Substitutions in a nanobody against thioredoxin

The target is thioredoxin from a Bacillota bacterium: MIALDKETWEQHIPNSTGWVVVDFWGPRCKPCLELMPEMERLAEKYGDKMTFYSLDTSKAMRLAISQGVMSLPVIAFYHNGEKKDELSGEFTAEDVEKKILELLG

The starting binder is a nanobody: DVQLVESGGGSVQAGGSLRLSCAASGRTSSIAVMAWFRQAPGKEREFVVAIEWDDGAASYADSVKGRFTISVDNAKDTVYLQMNSLKPEDTAVYYCAAFLSERPGTELDPYWGLGTQVTVSS

Predicted structure:
Amino acid sequence: MIALDKETWEQHIPNSTGWVVVDFWGPRCKPCLELMPEMERLAEKYGDKMTFYSLDTSKAMRLAISQGVMSLPVIAFYHNGEKKDELSGEFTAEDVEKKILELLG
Amino acid sequence: DVQLVESGGGSVQAGGSLRLSCAASGRTSSIAVMAWFRQAPGKEREFVVAIEWDDGAASYADSVKGRFTISVDNAKDTVYLQMNSLKPEDTAVYYCAAFLSERPGTELDPYWGLGTQVTVSS
Repeated sequence: MIALDKETWEQHIPNSTGWVVVDFWGPRCKPCLELMPEMERLAEKYGDKMTFYSLDTSKAMRLAISQGVMSLPVIAFYHNGEKKDELSGEFTAEDVEKKILELLG
Repeated sequence: DVQLVESGGGSVQAGGSLRLSCAASGRTSSIAVMAWFRQAPGKEREFVVAIEWDDGAASYADSVKGRFTISVDNAKDTVYLQMNSLKPEDTAVYYCAAFLSERPGTELDPYWGLGTQVTVSS
């Protein structure tokens, strides 16, 4: 996955085309860290159909809040720069893959 | 421990303006982000605007962009929300929220004010 920060977010997300997946995480979020290897596998598997980014919310809190991220982990899905869906609370990598397949149609 | 006191709410006609204030006290040096949220009757609390305490960078909800302006007075530990061109759909209780830098980049568990009512009549 490509790591974003508060400066590069504005360069990539609002003007993106196609499907984008953002993994909102933080260094003290144990479930985020456990999910990360699976998100990297999904990024490899679906990287030709979706672009995968990560955002460390401990360094980008304002952006996370503005995107409706108030707890972690969150996996958010954008299409042509607009947020379309997210997974939050309790979910697994299988849930993420099901959502990817649903969105790709 | 941060305490937040909102003021400036009230009733105005559509097209009018109001200026909200949120004064912070306590561990204000730990604040990283201040935000306004609002909740209309029967709806969930929704994001309005957030501002970085230190450099003033702000993010606005699309529904208020161009009409609302947030600012910070670090000397008074106070944020302001200038609300112009108000619409009946802006009617809500407005809550100030303070997000601390320290920790918890992972649990975004803010301190909340008690809220101030804004009513916009047609």

Every structure and binding outcome here is predicted by computation rather than measured. Residues are numbered sequentially along each chain, not by an antibody scheme.

The starting design sits against a target helix and its neighbouring loops. Binder Val33 in CDR1, framework Phe37 and Phe47, and Phe99 in CDR3 gather around the helix at target Ile65. From CDR2, Glu52 forms salt bridges with target Lys6 and Arg62, while Ser59 and the Ala57 backbone hydrogen-bond to that same arginine. In CDR3, Leu108 and Pro110 rest against target Met70, and Thr106 meets target Cys29. Each variant is made from the best design so far, called the template, and compared with it.

Variant 1. With Glu52→Trp, predicted binding suffers greatly. The CDR2 glutamate pairs with target Lys6 and Arg62, whereas the tryptophan variant cannot be placed reliably on the target. A bulky, uncharged ring is probably a poor replacement for a carboxylate beside these positive side chains.

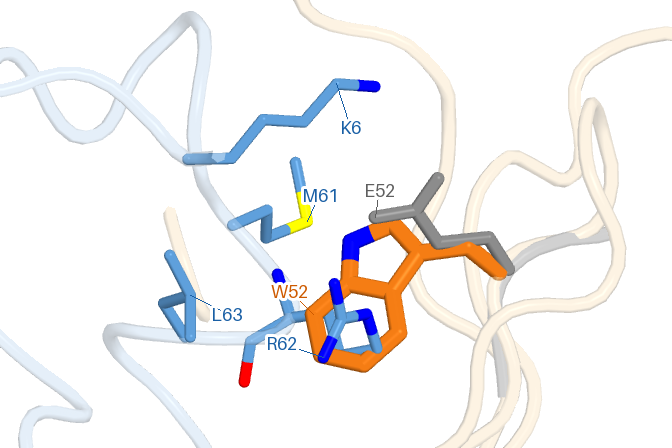
Glu52→Trp laid onto the template's pose near target Lys6, Met61, Arg62 and Leu63, with the old side chain gray, the new one orange and target residues blue. Here and below, any dashes link polar atoms that lie close in one sampled model; only those that persist from model to model count as bonds in the text.

Variant 2. The binder bearing Ser59→Asn is predicted to stick about as well as the template. Asparagine, also small and polar, keeps this CDR2 position's hydrogen bond and packing with target Arg62, which may explain the tolerance. Some contacts rearrange elsewhere, and the template keeps its serine.

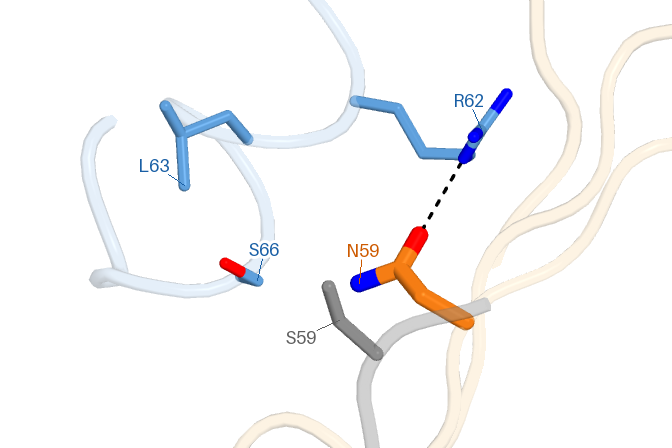
Ser59→Asn with target Arg62, Leu63 and Ser66.

Variant 3. The consequence of Pro110→Leu is weaker predicted binding. Proline in CDR3 lies against target Met70, which leucine only grazes. Binder Phe99 also loses target Met61, and binder Thr106 loses target Cys29. Hydrophobicity alone seems insufficient here, and proline's rigid ring may help shape the loop.

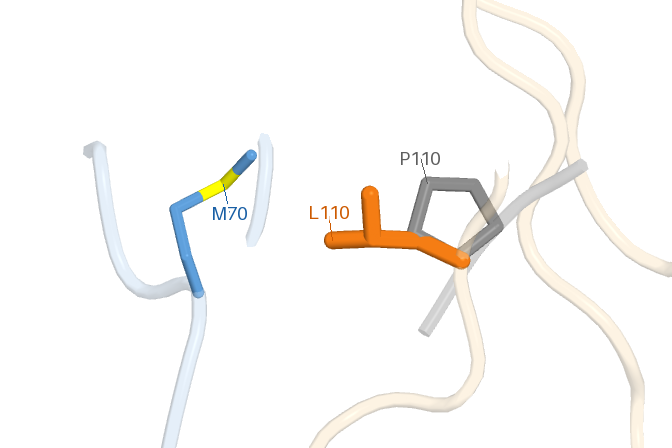
Pro110→Leu beside target Met70.

Variant 4. With Pro110→Trp, computed binding suffers badly. Tryptophan meets target Ile65 instead of Met70, the binder shifts, and its Phe99 also leaves Met70. New contacts from binder Glu107 to target Gly26 and Arg28 do not make up the difference. Like leucine, the large ring may fit poorly where the compact proline sat.

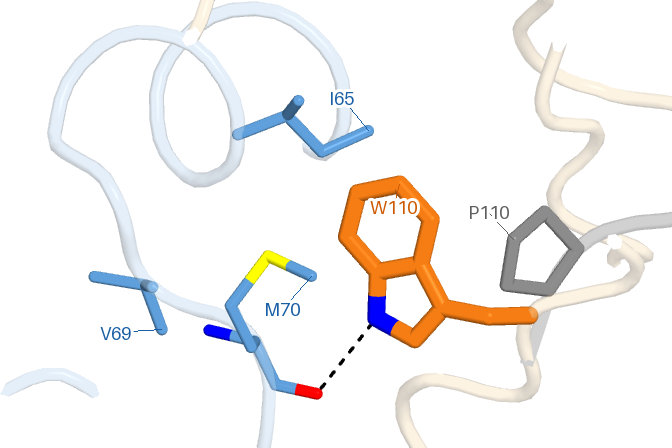
Pro110→Trp with target Ile65, Val69 and Met70.

Variant 5. The binder bearing Leu108→Pro is expected to hold the target less well than the template. This CDR3 position keeps target Met70 and adds Ser71, so the contacts do not explain the decline. One possibility is that proline, which restricts the backbone and lacks an amide hydrogen, suits this stretch poorly.

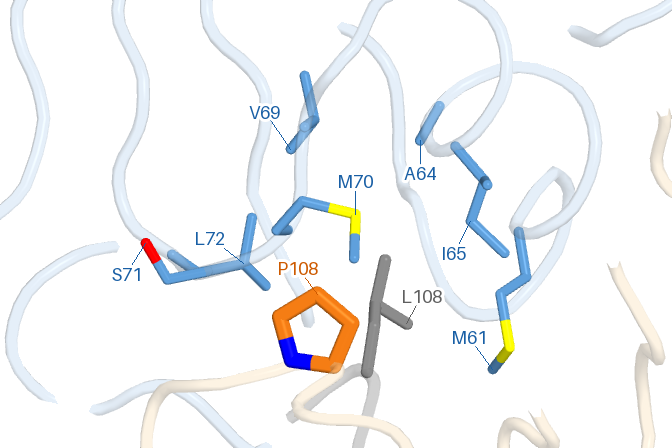
Leu108→Pro with nearby target residues, including Val69, Met70, Ser71 and Leu72.

Variant 6. Val33→Tyr + Phe99→Glu results in greatly weakened predicted binding. Both original residues touch target Met61 and Ile65, with the valine also reaching Arg62 and the phenylalanine Met70. The variant has no dependable docking arrangement. Crowding by tyrosine or a charge against this hydrophobic surface could be responsible, but their effects cannot be separated.

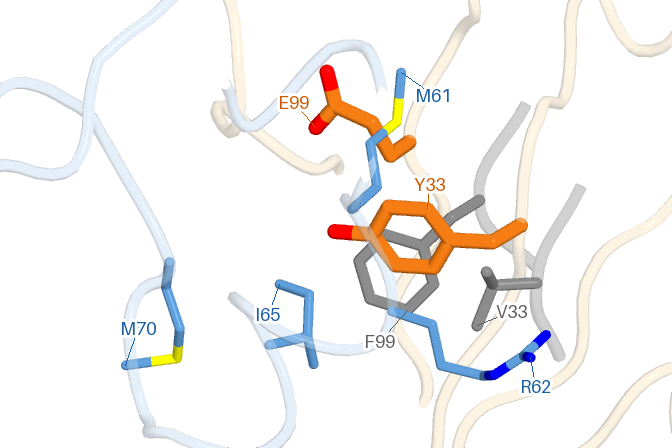
Val33→Tyr + Phe99→Glu with target Met61, Arg62, Ile65 and Met70.

Variant 7. With Glu52→Thr + Gly105→Thr, modelled binding is essentially unaffected. Binder Thr52 replaces the salt bridges with a hydrogen bond to target Arg62. In CDR3, Gly105 only brushes target Leu72, and threonine adds similarly faint contact with Arg28 and Cys29. A neutral polar partner for Arg62 may suffice, although the paired change leaves this uncertain. Neither substitution is kept.

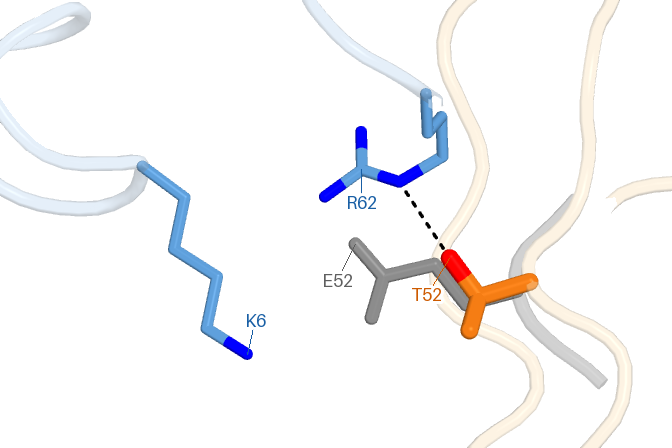
Glu52→Thr with target Lys6 and Arg62.

Variant 8. The binder bearing Glu52→Leu + Leu108→His is predicted to stick far worse than the template. No convincing complex emerges. Leucine cannot reproduce the salt bridges to target Lys6 and Arg62, while histidine brings a polar ring to the position that met target Met70. Either mismatch, or both, could account for the loss.

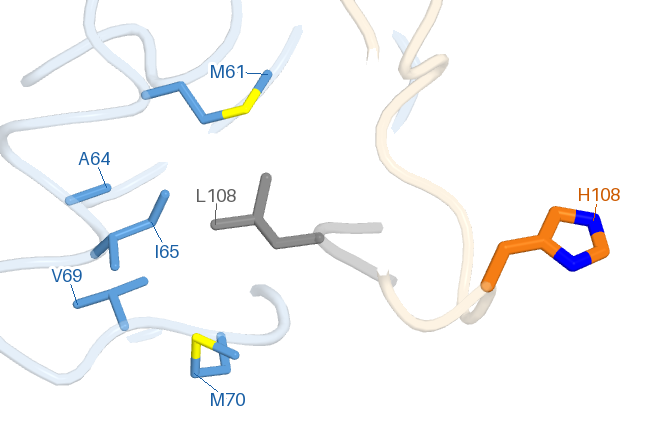
Leu108→His laid onto the template's pose, with target Met61, Ala64, Ile65, Val69 and Met70.

Variant 9. The outcome of Ser59→Pro is roughly preserved predicted binding. Proline gives up the hydrogen bond to target Arg62 but nestles against it and Ser66. The binder repositions, and its Asp55 gains a salt bridge to Arg62, perhaps compensating. The starting design remains the template.

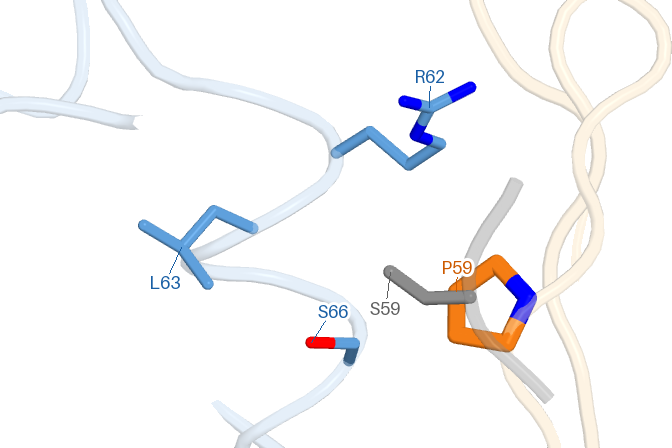
Ser59→Pro with target Arg62, Leu63 and Ser66.

Variant 10. With Gly105→Asp, predicted binding improves. Where glycine only skims target Leu72, aspartate lies against target Arg28. A negative side chain plausibly suits the neighbourhood of this positive loop residue, although no salt bridge is seen. This variant becomes the template.

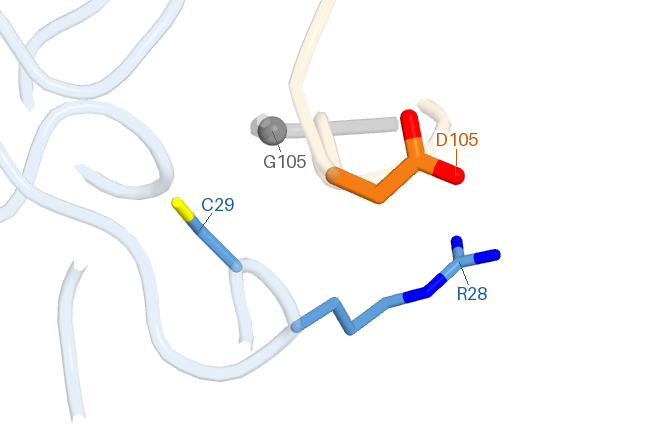
Gly105→Asp with target Arg28 and Cys29, the earlier binder laid onto the new pose.

Variant 11. The binder bearing Phe99→Val is expected to hold about as well as the template. Valine keeps target Ile65 but no longer reaches Met61 or Met70. CDR3 loses backbone hydrogen bonds with target Met70 and Leu72 while gaining others with Arg28. A smaller hydrophobic residue appears tolerable, but the template retains phenylalanine.

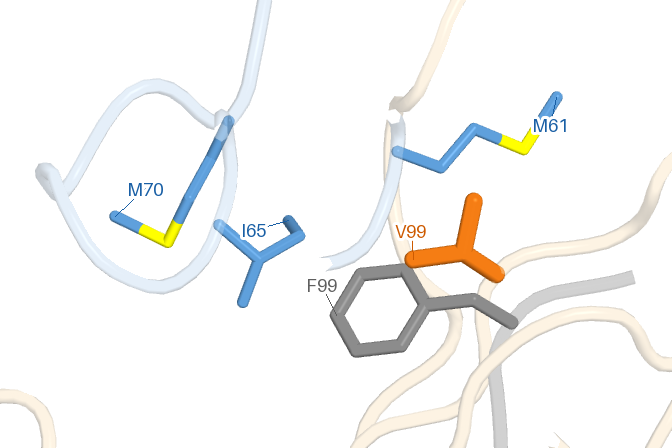
Phe99→Val with target Met61, Ile65 and Met70.

Variant 12. The consequence of Ala32→Lys is strengthened predicted binding. Alanine in CDR1 scarcely reaches target Met61, while lysine settles against it, probably using its long hydrocarbon stem. Elsewhere, binder Glu107 gains target Gly26 and Pro27, and binder Ala50 gains Arg62, though other contacts lapse, including the salt bridge to target Lys6. The benefit may therefore be partly indirect. Lys32 joins Asp105 in the template.

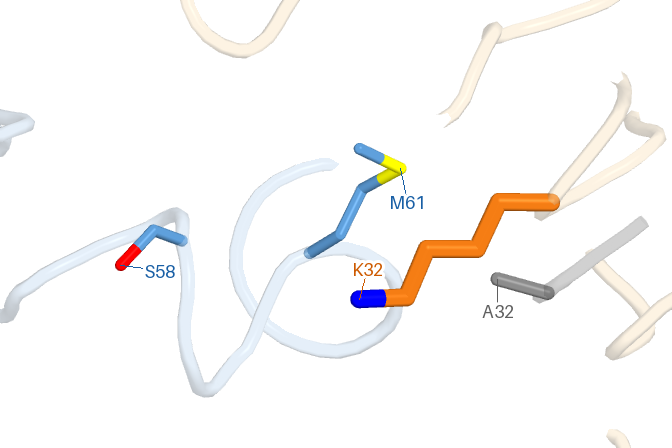
Ala32→Lys with target Ser58 and Met61.

Variant 13. With the reversion Asp105→Gly, computed binding is little changed. In this template the aspartate only grazes target Arg28 and Cys29, and the restored glycine hydrogen-bonds to Arg28 through its backbone. The earlier advantage of aspartate seems to depend on the surrounding sequence. The template stays as it is.

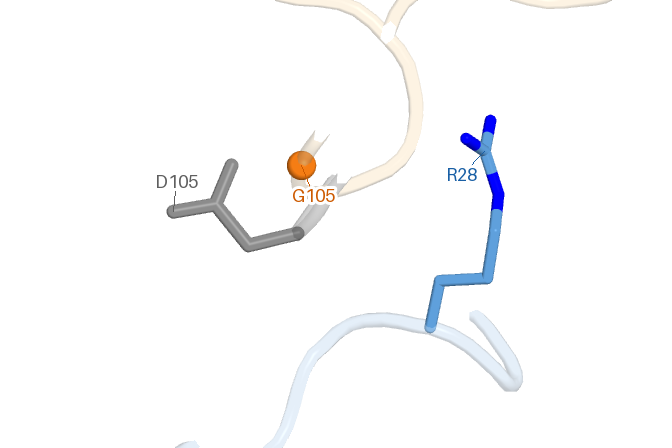
Asp105→Gly beside target Arg28.

Variant 14. The binder bearing Glu107→Val is predicted to grip far less well than the template. This CDR3 glutamate fits among target Gly26, Pro27, Arg28, Ser58 and Leu72, with a hydrogen bond to the Arg28 backbone and a salt bridge to its side chain. Valine loses all of these and merely brushes target Met70. The site appears to need reach and polarity, and valine offers neither.

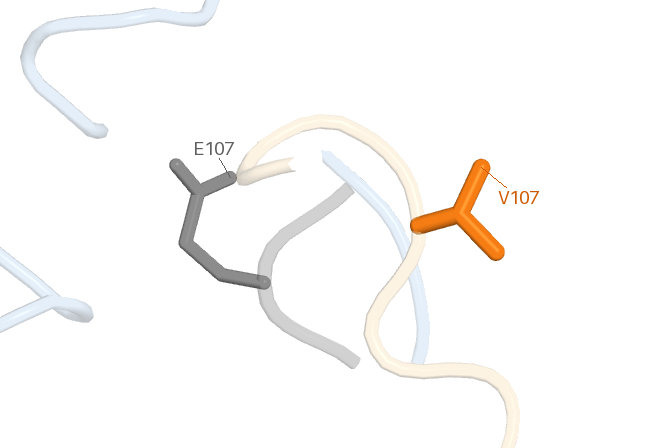
Glu107→Val, the earlier binder laid onto the new pose, with no target residue near enough to draw.

Variant 15. Pro104→Ser + Glu107→Asp leads to weakened modelled binding. Binder position 104 stays at the fringe of target Arg28 either way, but Asp107 keeps none of the glutamate's contacts steadily. Aspartate has the same charge and is one methylene shorter, so lost reach is a likely cause, though the serine could also alter the loop.

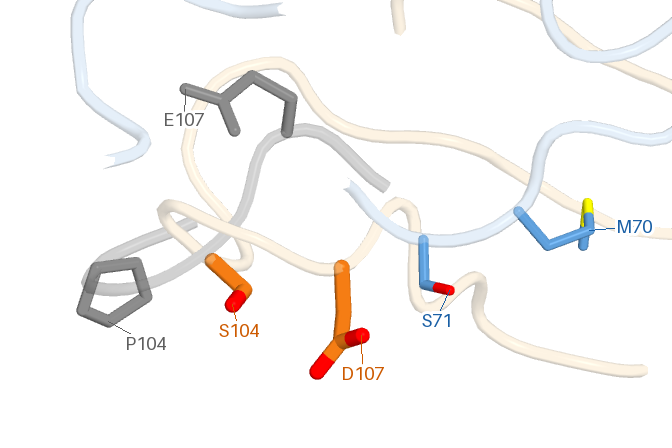
Pro104→Ser + Glu107→Asp with target Met70 and Ser71, the earlier binder laid onto the new pose.

Variant 16. With Ser59→His, predicted binding suffers. Histidine leans on target Arg62 and Ser66 without serine's hydrogen bond to the arginine. Proline lost that bond harmlessly in an earlier template, but a new salt bridge accompanied it. Here no replacement appears, and the larger ring may also fit less comfortably.

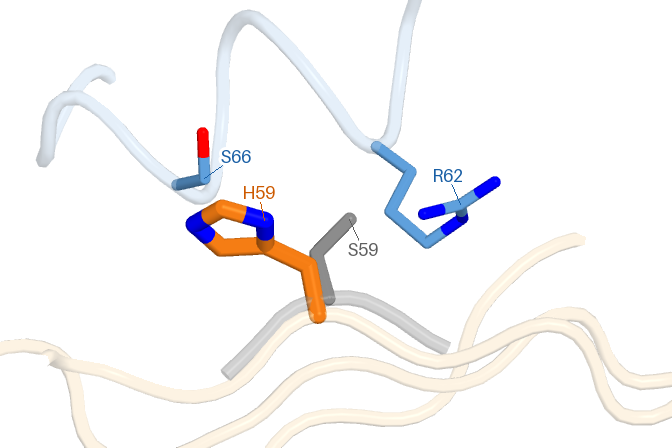
Ser59→His with target Arg62 and Ser66.

Variant 17. The binder bearing Ala57→Gly is expected to stick about as well as the template. Alanine in CDR2 has only marginal contact with target Arg62, whereas the backbones of binder Gly57 and Ala58 both hydrogen-bond to it. Glycine's added flexibility may offset that gain, and the substitution is not carried forward.

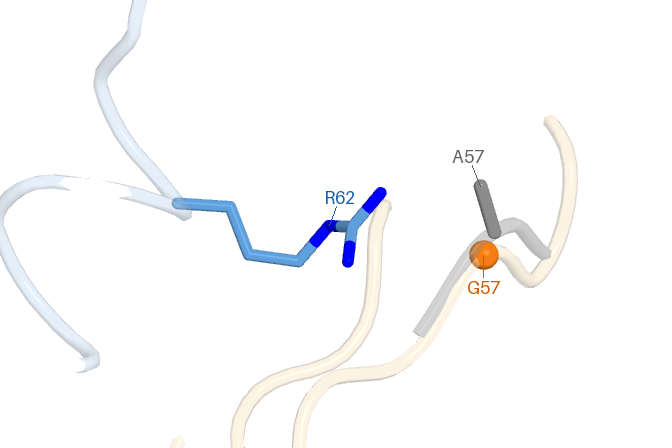
Ala57→Gly beside target Arg62.

Variant 18. The result of Glu102→Asp + Asp105→Gly is stronger predicted binding. In CDR3, Glu102 rests on target Arg28, but Asp102 has no lasting target contact, and position 105 only skims target Arg28 and Cys29 before and after. These contacts do not explain the gain. The reversion alone was neutral on this template, which points to Asp102, either by itself or together with the glycine. Both substitutions enter the template.

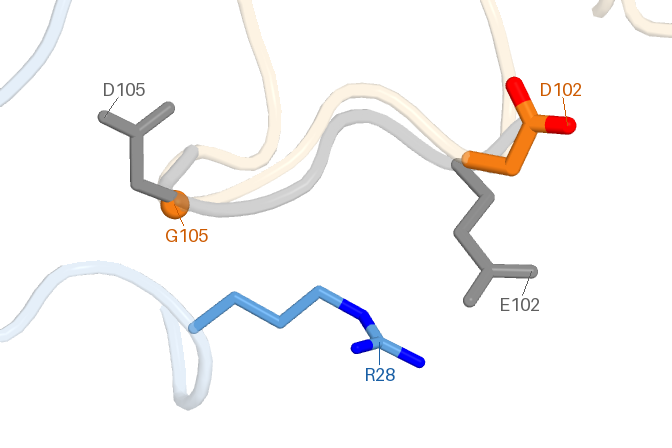
Glu102→Asp + Asp105→Gly with target Arg28.

Variant 19. With Phe99→Arg + Pro110→Arg, computed binding suffers severely. Binder position 99 keeps target Ile65 and trades Met61 for Met70, while position 110 loses its light touch on Met70. The binder shifts, and its Glu107 loses target Gly26, Pro27 and the hydrogen bond to the Arg28 backbone. Long, charged side chains probably suit this hydrophobic region poorly, though neither substitution can be blamed alone.

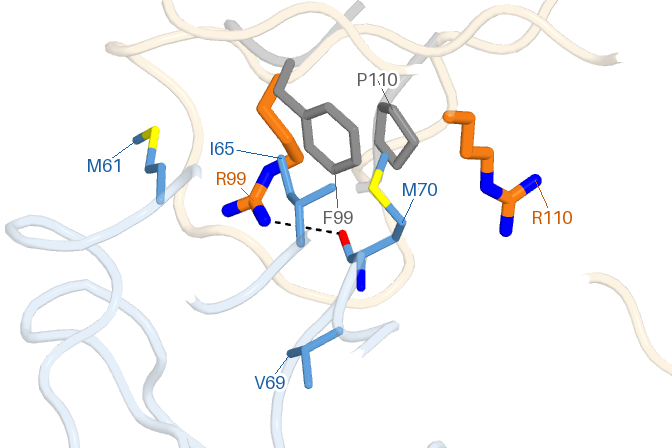
Phe99→Arg + Pro110→Arg with target Met61, Ile65, Val69 and Met70.

The best design overall is variant 18, predicted to bind far better than the start and with a confidently modelled interface. Because position 105 has returned to glycine, its net change is Ala32→Lys + Glu102→Asp.

Its sequence is: DVQLVESGGGSVQAGGSLRLSCAASGRTSSIKVMAWFRQAPGKEREFVVAIEWDDGAASYADSVKGRFTISVDNAKDTVYLQMNSLKPEDTAVYYCAAFLSDRPGTELDPYWGLGTQVTVSS

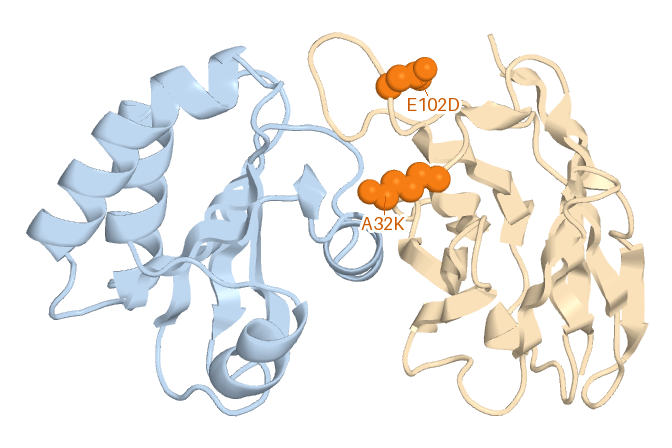
The final complex, with the target pale blue, the binder pale orange and the side chains that differ from the start as orange spheres.

Against this target, the predictions favor a binder that covers Met61, Ile65 and Met70 with nonpolar surface. Binder Val33, Phe37, Phe47, Phe99, Leu108 and Trp112 supply it, with the long Lys32 also reaching target Met61. Binder position 99 tolerates valine, while leucine at 108 and proline at 110 fare better than the replacements tried.

Around that surface, the predictions favor polar partners for the target's arginines. Target Arg62 is served by binder Glu52, or possibly a small hydrogen-bonding substitute, and by a compact residue at 59. The target loop from Gly26 to Arg28 is best met by the full length of glutamate at binder position 107. Binder Asp102 is favored alongside Gly105 despite having no steady contact.

The changes to avoid, as modelled, are bulky rings at binder positions 52 and 59, proline at 108, large residues at 110 and shorter ones at 107. Charge at 99 also looks unfavorable, although that evidence comes only from paired substitutions.